# Nanobody variants against a Capnocytophaga HEAT repeat protein

The nanobody covered a mostly helical face of a HEAT repeat domain-containing protein from Capnocytophaga. Aromatic and aliphatic side chains lay across this surface, with glutamates and neighbouring loops alongside. All structures and outcomes below were computed, and none was tested in the laboratory.

Target sequence: MEEQIQELLNSIPQGVTYTTFPEELEPEDISQERIDGLKKLLTHEDVFIELSAAKLLCAWGIDEGFKALIQLYEAGKTEGYFTHRLHGYEGTAEQLLWVLLCYQSTKEEISEEAGEKAQQQIRPYVKQLLQKVHNPEQWKKYVEGIIN

Starting nanobody: AVQLQASGGGFVQPGGSLRLSCAASGFTFGRYNMGWFRQAPGKEREFVSAIIFYSNRAYYADSVKGRFTISRDNSKNTVYLQMNSLRAEDTATYYCAALRPFNFDFENPDAYDYWGQGTQVTVSS

Computed backbone of the complex, before any changes:
Amino acid sequence: MEEQIQELLNSIPQGVTYTTFPEELEPEDISQERIDGLKKLLTHEDVFIELSAAKLLCAWGIDEGFKALIQLYEAGKTEGYFTHRLHGYEGTAEQLLWVLLCYQSTKEEISEEAGEKAQQQIRPYVKQLLQKVHNPEQWKKYVEGIIN
Amino acid sequence: AVQLQASGGGFVQPGGSLRLSCAASGFTFGRYNMGWFRQAPGKEREFVSAIIFYSNRAYYADSVKGRFTISRDNSKNTVYLQMNSLRAEDTATYYCAALRPFNFDFENPDAYDYWGQGTQVTVSS
């Protein structure tokens, strides 16, 4: 993996101390240059790089990231590519759920209308992912507002 | 360094209202669930309310349901607890706390990652 791609996917900007996870960066710590570079990775030949970029952009609320992530998910290309843990979360299904919830939350911060649209967009995928998680009863209670 | 600064406590007559605030820094506020707990002298810390990071979905202890409202403002990194129809049994130190996403044990104080110092609420005639 090229050093430039690793920096786009994994770096934490100098002076940021509130997280070690790029998915958690706040908008003021995400440069447009980084977003543009990640968007170019959405057409990368290596599915792992494409998926990693899609996941990160989606967590940041970027529409192109959401669309790419869903296309990869629907094509069955998301399984086996994530590490065991993000914030202690064990599986691919749980990480995808977290990313989709971050997408909805970020859209809701823009406006109530954007948040409602994002909620409708993620609902069918949240329902599907509930069938794949390790703790489905706890998850169902947790995401009830989305799936109804 | 993580900081949760609770404020807005005070003395109030039964039936009165107070609004607590909890200002957060040093972590990704918009990605954490937030909770309020309370502890009266000689008692264990008990769950009051929690709000999950997406959709502002909220949960309440039965003893406060209908009287208390939790909310959050991610632009200010602040969670609030509006307390109405206060009773003497609501007298306690109120603590805000932060819980990582996907930790579903939001009623258990031992599950929470970060804690504020608390603010005193006293309800007396």
């Amino acid at each position: 993996m090229e050093e430039q791609i690793q920096e786009l996917l994994n770096s934490i900007p100098q002076g940021v101390t509130y997280t070690t996870f790029p998915e958690e960066l706040e908008p003021e710590d995400i440069s447009q240059e980084r977003i543009d570079g990640l968007k170019k990775l959405l057409t990368h030949e290596d599915v792992f790089i494409e998926l990693s970029a899609a996941k990160l952009l989606c967590a940041w609320g970027i529409d192109e990231g959401f669309k790419a992530l869903i296309q990869l998910y629907e094509a069955g290309k998301t399984e086996g590519y994530f590490t065991h843990r993000l914030h202690g979360y064990e599986g691919t299904a749980e990480q995808l759920l977290w990313v989709l919830l971050c997408y909805q939350s970020t859209k809701e911060e823009i406006s109530e209308e954007a948040g409602e649209k994002a909620q409708q967009q993620i609902r069918p995928y949240v329902k599907q992912l509930l069938q794949k998680v390790h703790n489905p009863e706890q998850w169902k209670k947790y995401v009830e507002g989305i799936i109804n | 360094a993580v900081q949760l600064q609770a404020s807005g406590g005070g003395f109030v007559q039964p039936g009165g209202s107070l609004r607590l605030s909890c200002a957060a820094s040093g972590f990704t506020f918009g990605r954490y669930n937030m909770g309020w707990f309370r502890q009266a002298p000689g008692k264990e810390r008990e769950f009051v309310s929690a709000i999950i990071f997406y959709s502002n979905r909220a949960y309440y202890a039965d003893s406060v349901k209908g009287r208390f409202t939790i909310s959050r403002d991610n632009s200010k990194n602040t969670v609030y607890l509006q307390m109405n129809s206060l009773r003497a049994e609501d007298t306690a130190t109120y603590y805000c706390a932060a819980l990582r996403p996907f930790n579903f044990d939001f009623e258990n104080p031992d599950a929470y990652d970060y804690w504020g110092q608390g603010t005193q609420v006293t309800v007396s005639s």

Each round altered the current lead, the best design up to that point. Swapped residues always belonged to the binder.

## Round 1: leucine in place of Phe53, arginine in place of Tyr54

In CDR2, Phe53 rested against target Leu101, Cys102 and Ser105, and Tyr54 against Leu101, Tyr142 and Ile146. The double swap ranked worse than the start. No reliable binding pose emerged. A charge among hydrophobic side chains may have been costly, but the swaps were not separated.

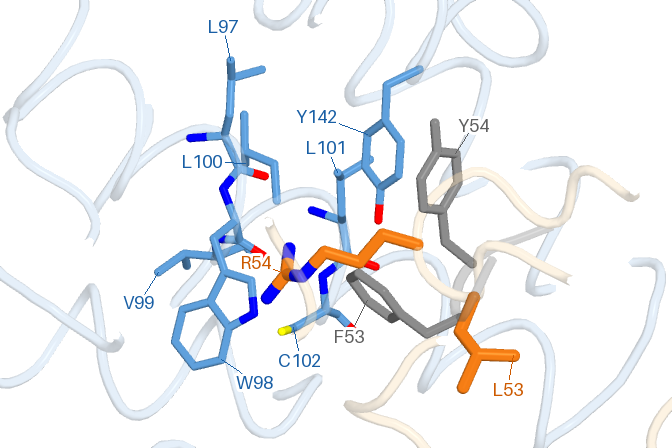
Leucine and arginine at binder positions 53 and 54 near target Leu101 and Tyr142, with old side chains gray, new ones orange and target residues blue. Throughout, dashed lines are the polar contacts of just the one model drawn; the description keeps to bonds found in a majority of the models.

## Round 2: leucine in place of Tyr54

Besides its packing, Tyr54 hydrogen-bonded to the backbone of target Tyr142 and Val143. Leucine was predicted to be harmful. Its placement was uncertain, though its shape may have suited this patch poorly.

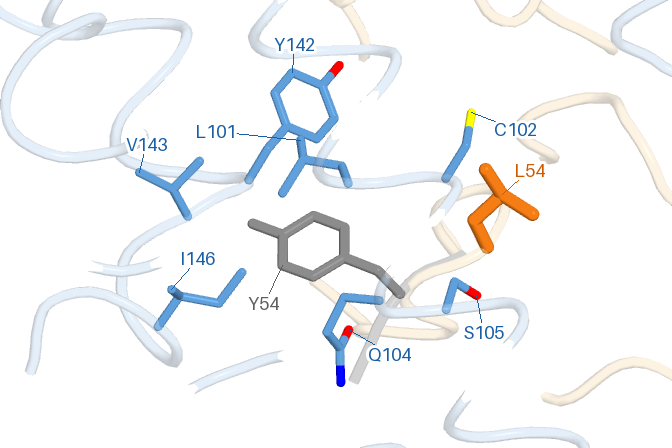
Leucine in place of Tyr54, with target Leu101, Tyr142 and Ile146.

## Round 3: isoleucine in place of Phe53, tyrosine in place of Phe102

Phe53 lay on the target helix carrying Leu101, while Phe102 in CDR3 touched target Tyr89, Trp98, Trp139 and Tyr142. This pair ranked far worse than the start. With no dependable pose, neither swap could be singled out.

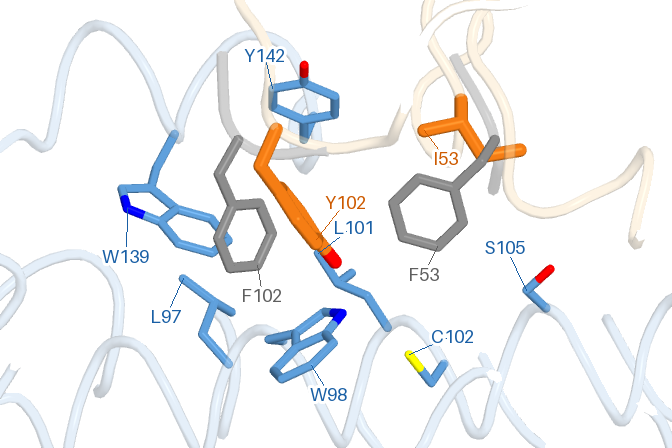
Isoleucine at binder position 53 and tyrosine at 102, with target Trp98, Leu101 and Trp139.

## Round 4: alanine in place of Gly30, tyrosine in place of Arg31

In CDR1, Gly30 only grazed target Ser105, whereas Arg31 touched target Cys102 and hydrogen-bonded to Thr106 and the Ala59 backbone. The variant was inferior by the score and could not be placed with confidence. Losing arginine's long polar reach was one possible cause.

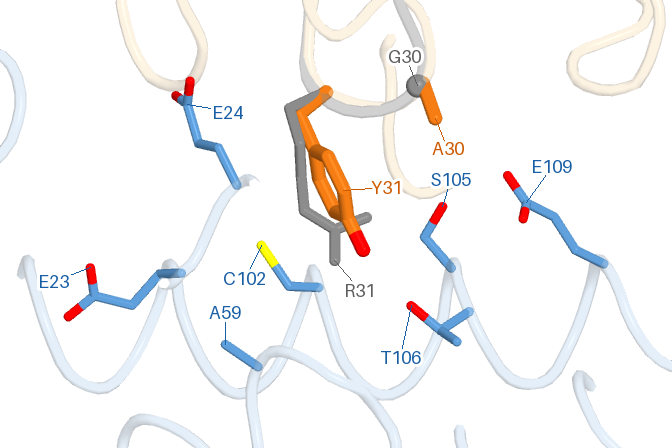
Alanine at binder position 30 and tyrosine at 31, with target Ala59, Cys102 and Thr106.

## Round 5: aspartate in place of Phe102

Phe102 sat among the target's aromatic rings, its backbone hydrogen-bonded to target Tyr89. Aspartate ranked better, and this variant became the current lead. The new residue made no consistent contact, and binder Thr28 lost a hydrogen bond to target Glu24, so the contacts did not explain the gain.

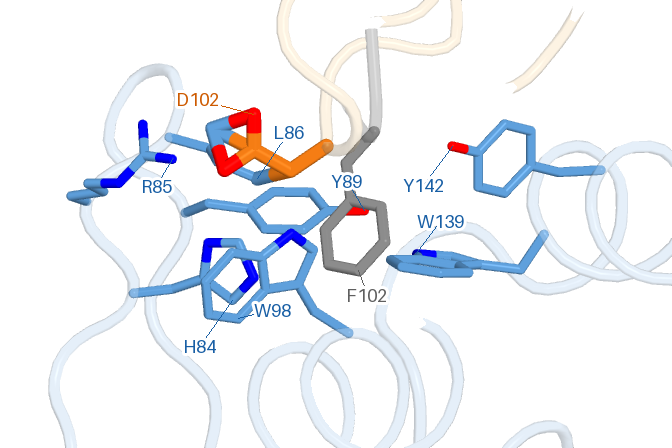
Aspartate in place of Phe102, with target Arg85, Tyr89 and Trp98.

## Round 6: tryptophan in place of Ile52, aspartate in place of Tyr59

In CDR2, Ile52 leaned on target Tyr142, and Tyr59 lay against target Lys141 and hydrogen-bonded to its backbone. Together the swaps were predicted to be very harmful. The pose was unresolved; tryptophan may have crowded the helix, or aspartate may have been too short to reach it.

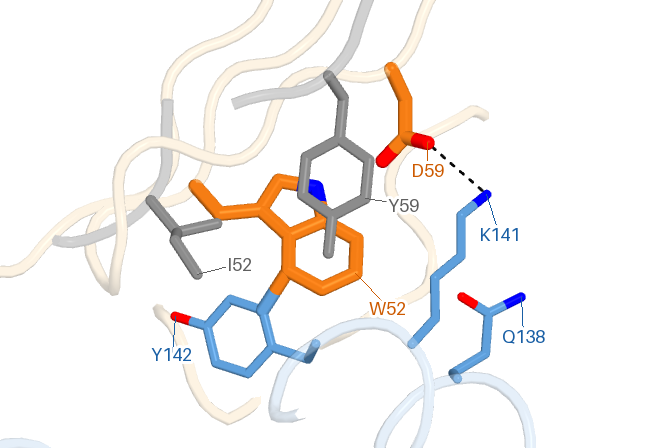
Tryptophan at binder position 52 and aspartate at 59, with target Lys141 and Tyr142.

## Round 7: arginine in place of Tyr32

Tyr32 in CDR1 had no lasting contact with the target. Arginine ranked far worse than the current lead and gave no trustworthy pose. Contacts offered no explanation, although the ring might have supported the binder's own loops.

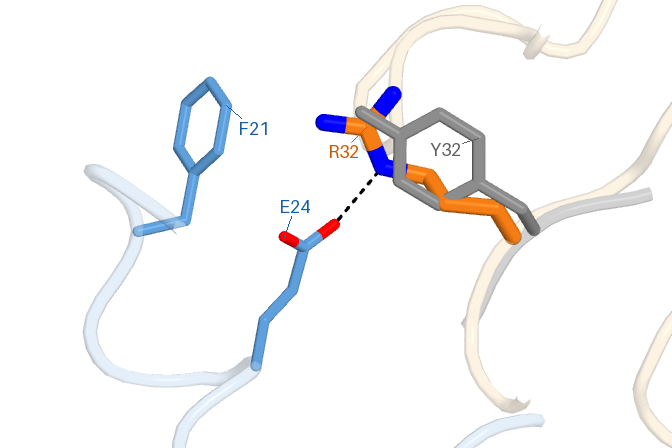
Arginine in place of Tyr32, with target Phe21 and Glu24.

## Round 8: tyrosine in place of Asn33, asparagine in place of Asp102

Asn33 in CDR1 hydrogen-bonded to target Tyr142, while Asp102 had no regular partner. By the score, the variant was far inferior. Its position on the target was unclear, but losing the short polar link to Tyr142 could have contributed.

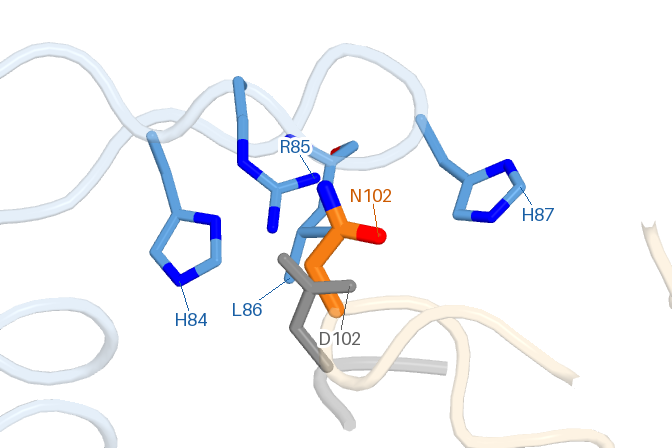
Asparagine in place of Asp102, with target His84, Arg85 and His87.

## Round 9: valine in place of Pro101

Pro101 in CDR3 pressed against target Trp98, and its backbone hydrogen-bonded to target Tyr142. Valine ranked far worse, with no convincing pose. Since valine is also small and nonpolar, proline's restraint on the loop was probably what mattered.

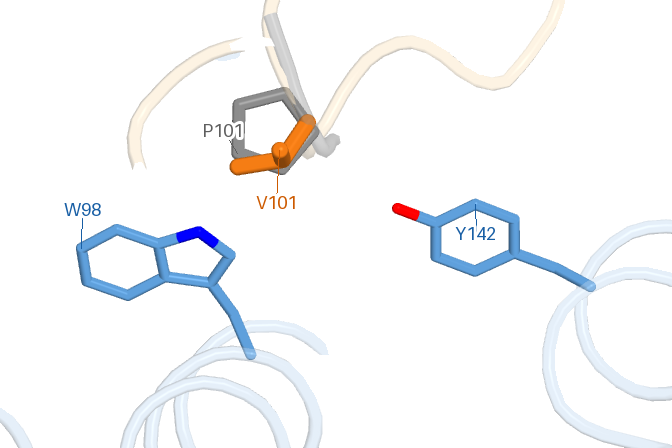
Valine in place of Pro101, with target Trp98 and Tyr142.

## Round 10: arginine in place of Gly30, asparagine in place of Ser55

Gly30 brushed target Ser105 and Glu109, and the backbone of Ser55 in CDR2 hydrogen-bonded to target Glu108. The pair was predicted to be helpful and joined Asp102 in the current lead. Arg30 formed a salt bridge with target Glu26 and a hydrogen bond to the Leu25 backbone, while Asn55 made only glancing contacts. Charge pairing at this acidic edge was a plausible reason, though neither swap was tried alone.

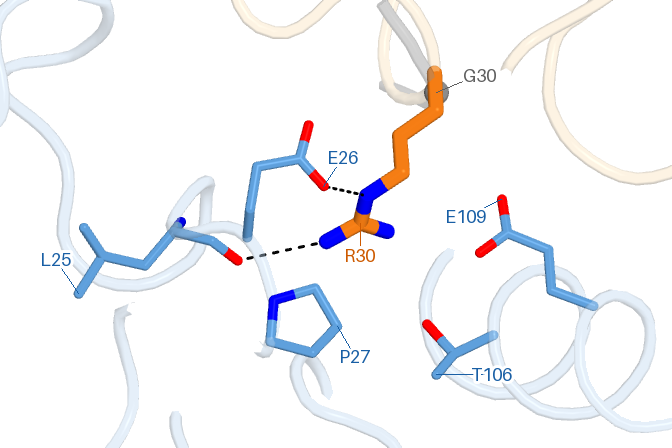
Arginine in place of Gly30, with target Leu25, Glu26 and Glu109.

## Round 11: leucine in place of Tyr54

In the current lead, Tyr54 touched target Leu101, Tyr142 and Ile146 and hydrogen-bonded to the Tyr142 backbone. Leucine again ranked worse. It kept only the Leu101 contact, and binder Phe53 lost its packing against target Cys102, suggesting a looser fit across the hydrophobic patch.

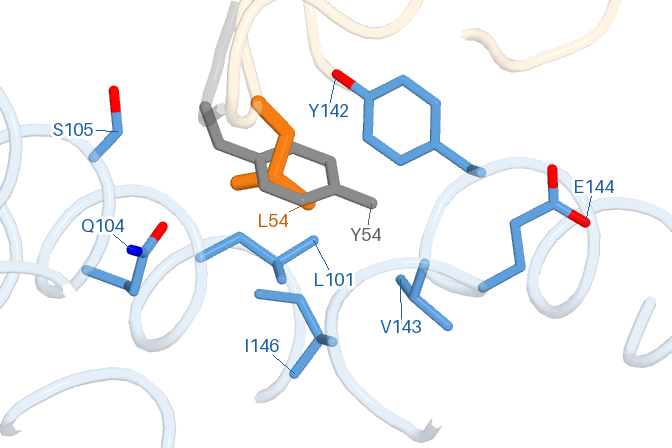
Leucine in place of Tyr54, with target Leu101, Ser105, Tyr142 and Ile146.

## Round 12: arginine in place of Thr28

Thr28 in CDR1 sat against target Glu24 and hydrogen-bonded to its backbone. The swap was predicted to be very harmful. Arg28 gained a salt bridge with target Glu26, but binder Arg31, Tyr59 and Pro101 lost hydrogen bonds to target Ala59, Glu144 and Tyr142, respectively. The longer side chain may have shifted the whole binder, costing more than the new charge pair returned.

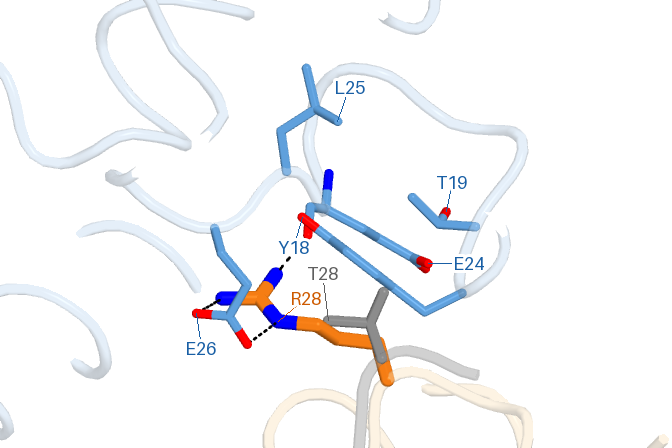
Arginine in place of Thr28, with target Glu24 and Glu26.

## Round 13: valine in place of Tyr54, tyrosine in place of Phe106

Tyr54 spanned target Leu101, Tyr142 and Ile146, while Phe106 in CDR3 skimmed target Lys141. The pair was predicted to be harmless but no improvement, so the current lead stayed. Unlike leucine, Val54 kept those packing partners, and binder Asn55 gained hydrogen bonds to target Gln119 and the Gly145 backbone. Fit at position 54 therefore seemed more important than an aromatic ring, although the second swap may have compensated.

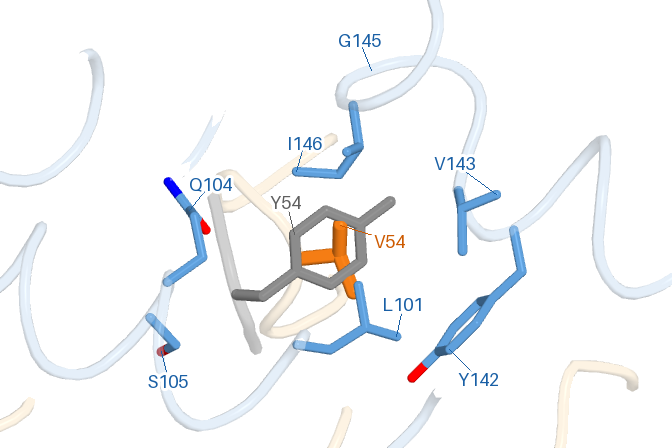
Valine in place of Tyr54, with target Leu101, Tyr142 and Ile146.

## Round 14: tyrosine in place of Asn33, asparagine in place of Asp102

Asn33 still hydrogen-bonded to target Tyr142, and Asp102 by now had a salt bridge with target Arg85. The variant was inferior to the current lead by the score. Tyr33 touched Tyr142 without the hydrogen bond, and neutral Asn102 lay against target Gly88 and Tyr89 without the salt bridge. Either loss could have accounted for the drop.

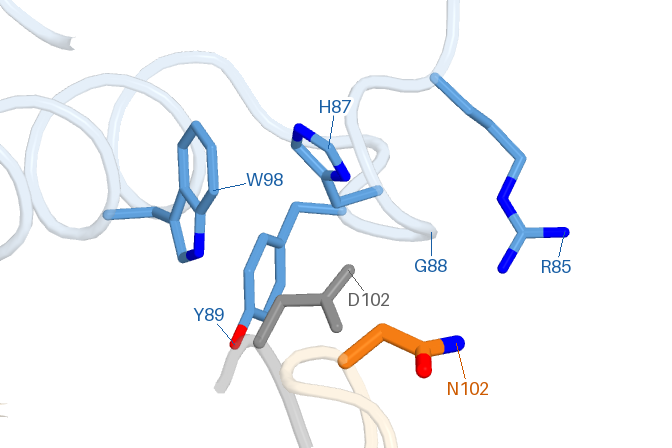
Asparagine in place of Asp102, with target Arg85, Gly88 and Tyr89.

## Round 15: glutamine in place of Arg30, valine in place of Phe53

Arg30 paired with target Glu26, and Phe53 covered target Leu101, Cys102 and Ser105. Replacing both ranked far worse. No pose was reliable, perhaps because a charge and a broad nonpolar surface disappeared together.

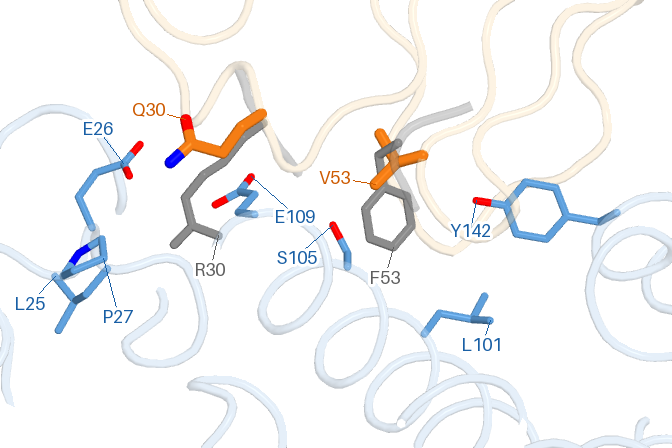
Glutamine at binder position 30 and valine at 53, with target Glu26, Leu101 and Ser105.

## Round 16: proline in place of Phe104

Phe104 in CDR3 contacted target Asn135, Gln138, Trp139 and Tyr142. Proline was far superior by the score and entered the current lead. It kept all those partners except Asn135, and binder Arg30 added a salt bridge with target Glu109. Proline's compact ring suits aromatic faces and may also have stiffened the loop in a favorable shape.

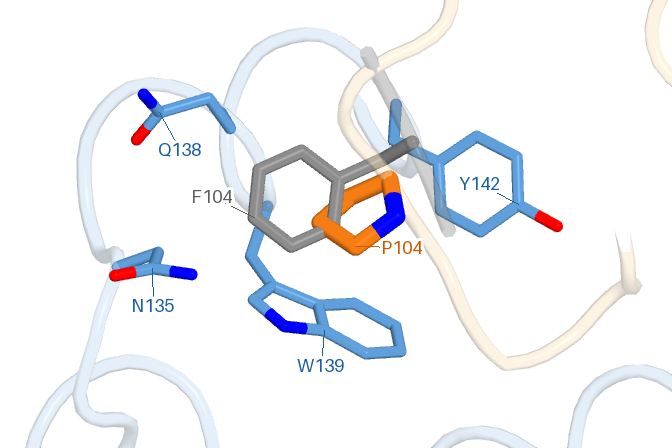
Proline in place of Phe104, with target Gln138, Trp139 and Tyr142.

## Round 17: valine in place of Phe27, tyrosine in place of Phe53

Phe27 in CDR1 scarcely reached target Tyr18, while Phe53 rested on target Leu101, Cys102 and Ser105. The combination ranked worse. Val27 remained peripheral, and Tyr53 met the helix only lightly. Its added hydroxyl may have hindered close packing, though an effect of Val27 was not excluded.

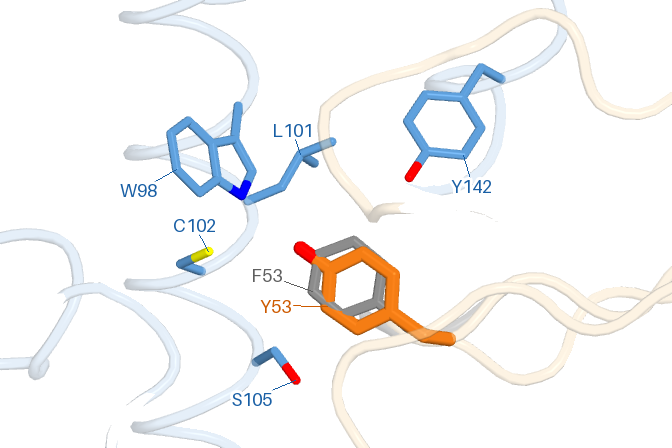
Tyrosine in place of Phe53, with target Leu101, Cys102 and Ser105.

## The swaps carried forward

The best design came from round 16 and ranked far better than the start. It carried Arg30, Asn55, Asp102 and Pro104, and its interface was predicted with confidence.

Final nanobody: AVQLQASGGGFVQPGGSLRLSCAASGFTFRRYNMGWFRQAPGKEREFVSAIIFYNNRAYYADSVKGRFTISRDNSKNTVYLQMNSLRAEDTATYYCAALRPDNPDFENPDAYDYWGQGTQVTVSS

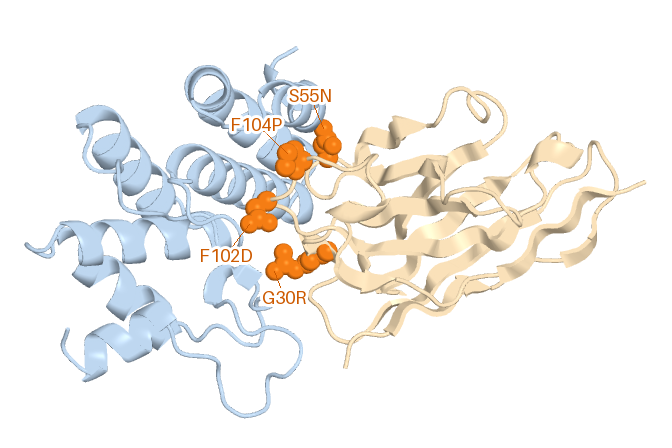
The final complex, with the target pale blue, the binder pale orange and side chains that differ from the start as orange spheres.

## What this target wanted from a binder

The predictions favored a snug nonpolar centre. Binder Phe53 and either tyrosine or, in one paired swap, valine at 54 covered the patch around target Leu101. Binder Pro101 and Pro104 met target Trp98, Trp139 and Tyr142, and the compact binder residues Asn33 and Ile52 also touched Tyr142.

Around that centre, they favored complementary charges: binder Arg30 with target Glu26 and Glu109, binder Asp102 with target Arg85, and the unvaried binder Arg57 with target Glu144. Binder Thr28, Arg31 and Tyr59 supplied hydrogen bonds to the target's backbone.

Single swaps argued against arginine at binder positions 28 and 32, leucine at 54 and valine at 101. Every replacement of Phe53 ranked worse, as did larger residues at 33 and 52, though always alongside another swap. An extra salt bridge was not favored when it came at the expense of established hydrogen bonds.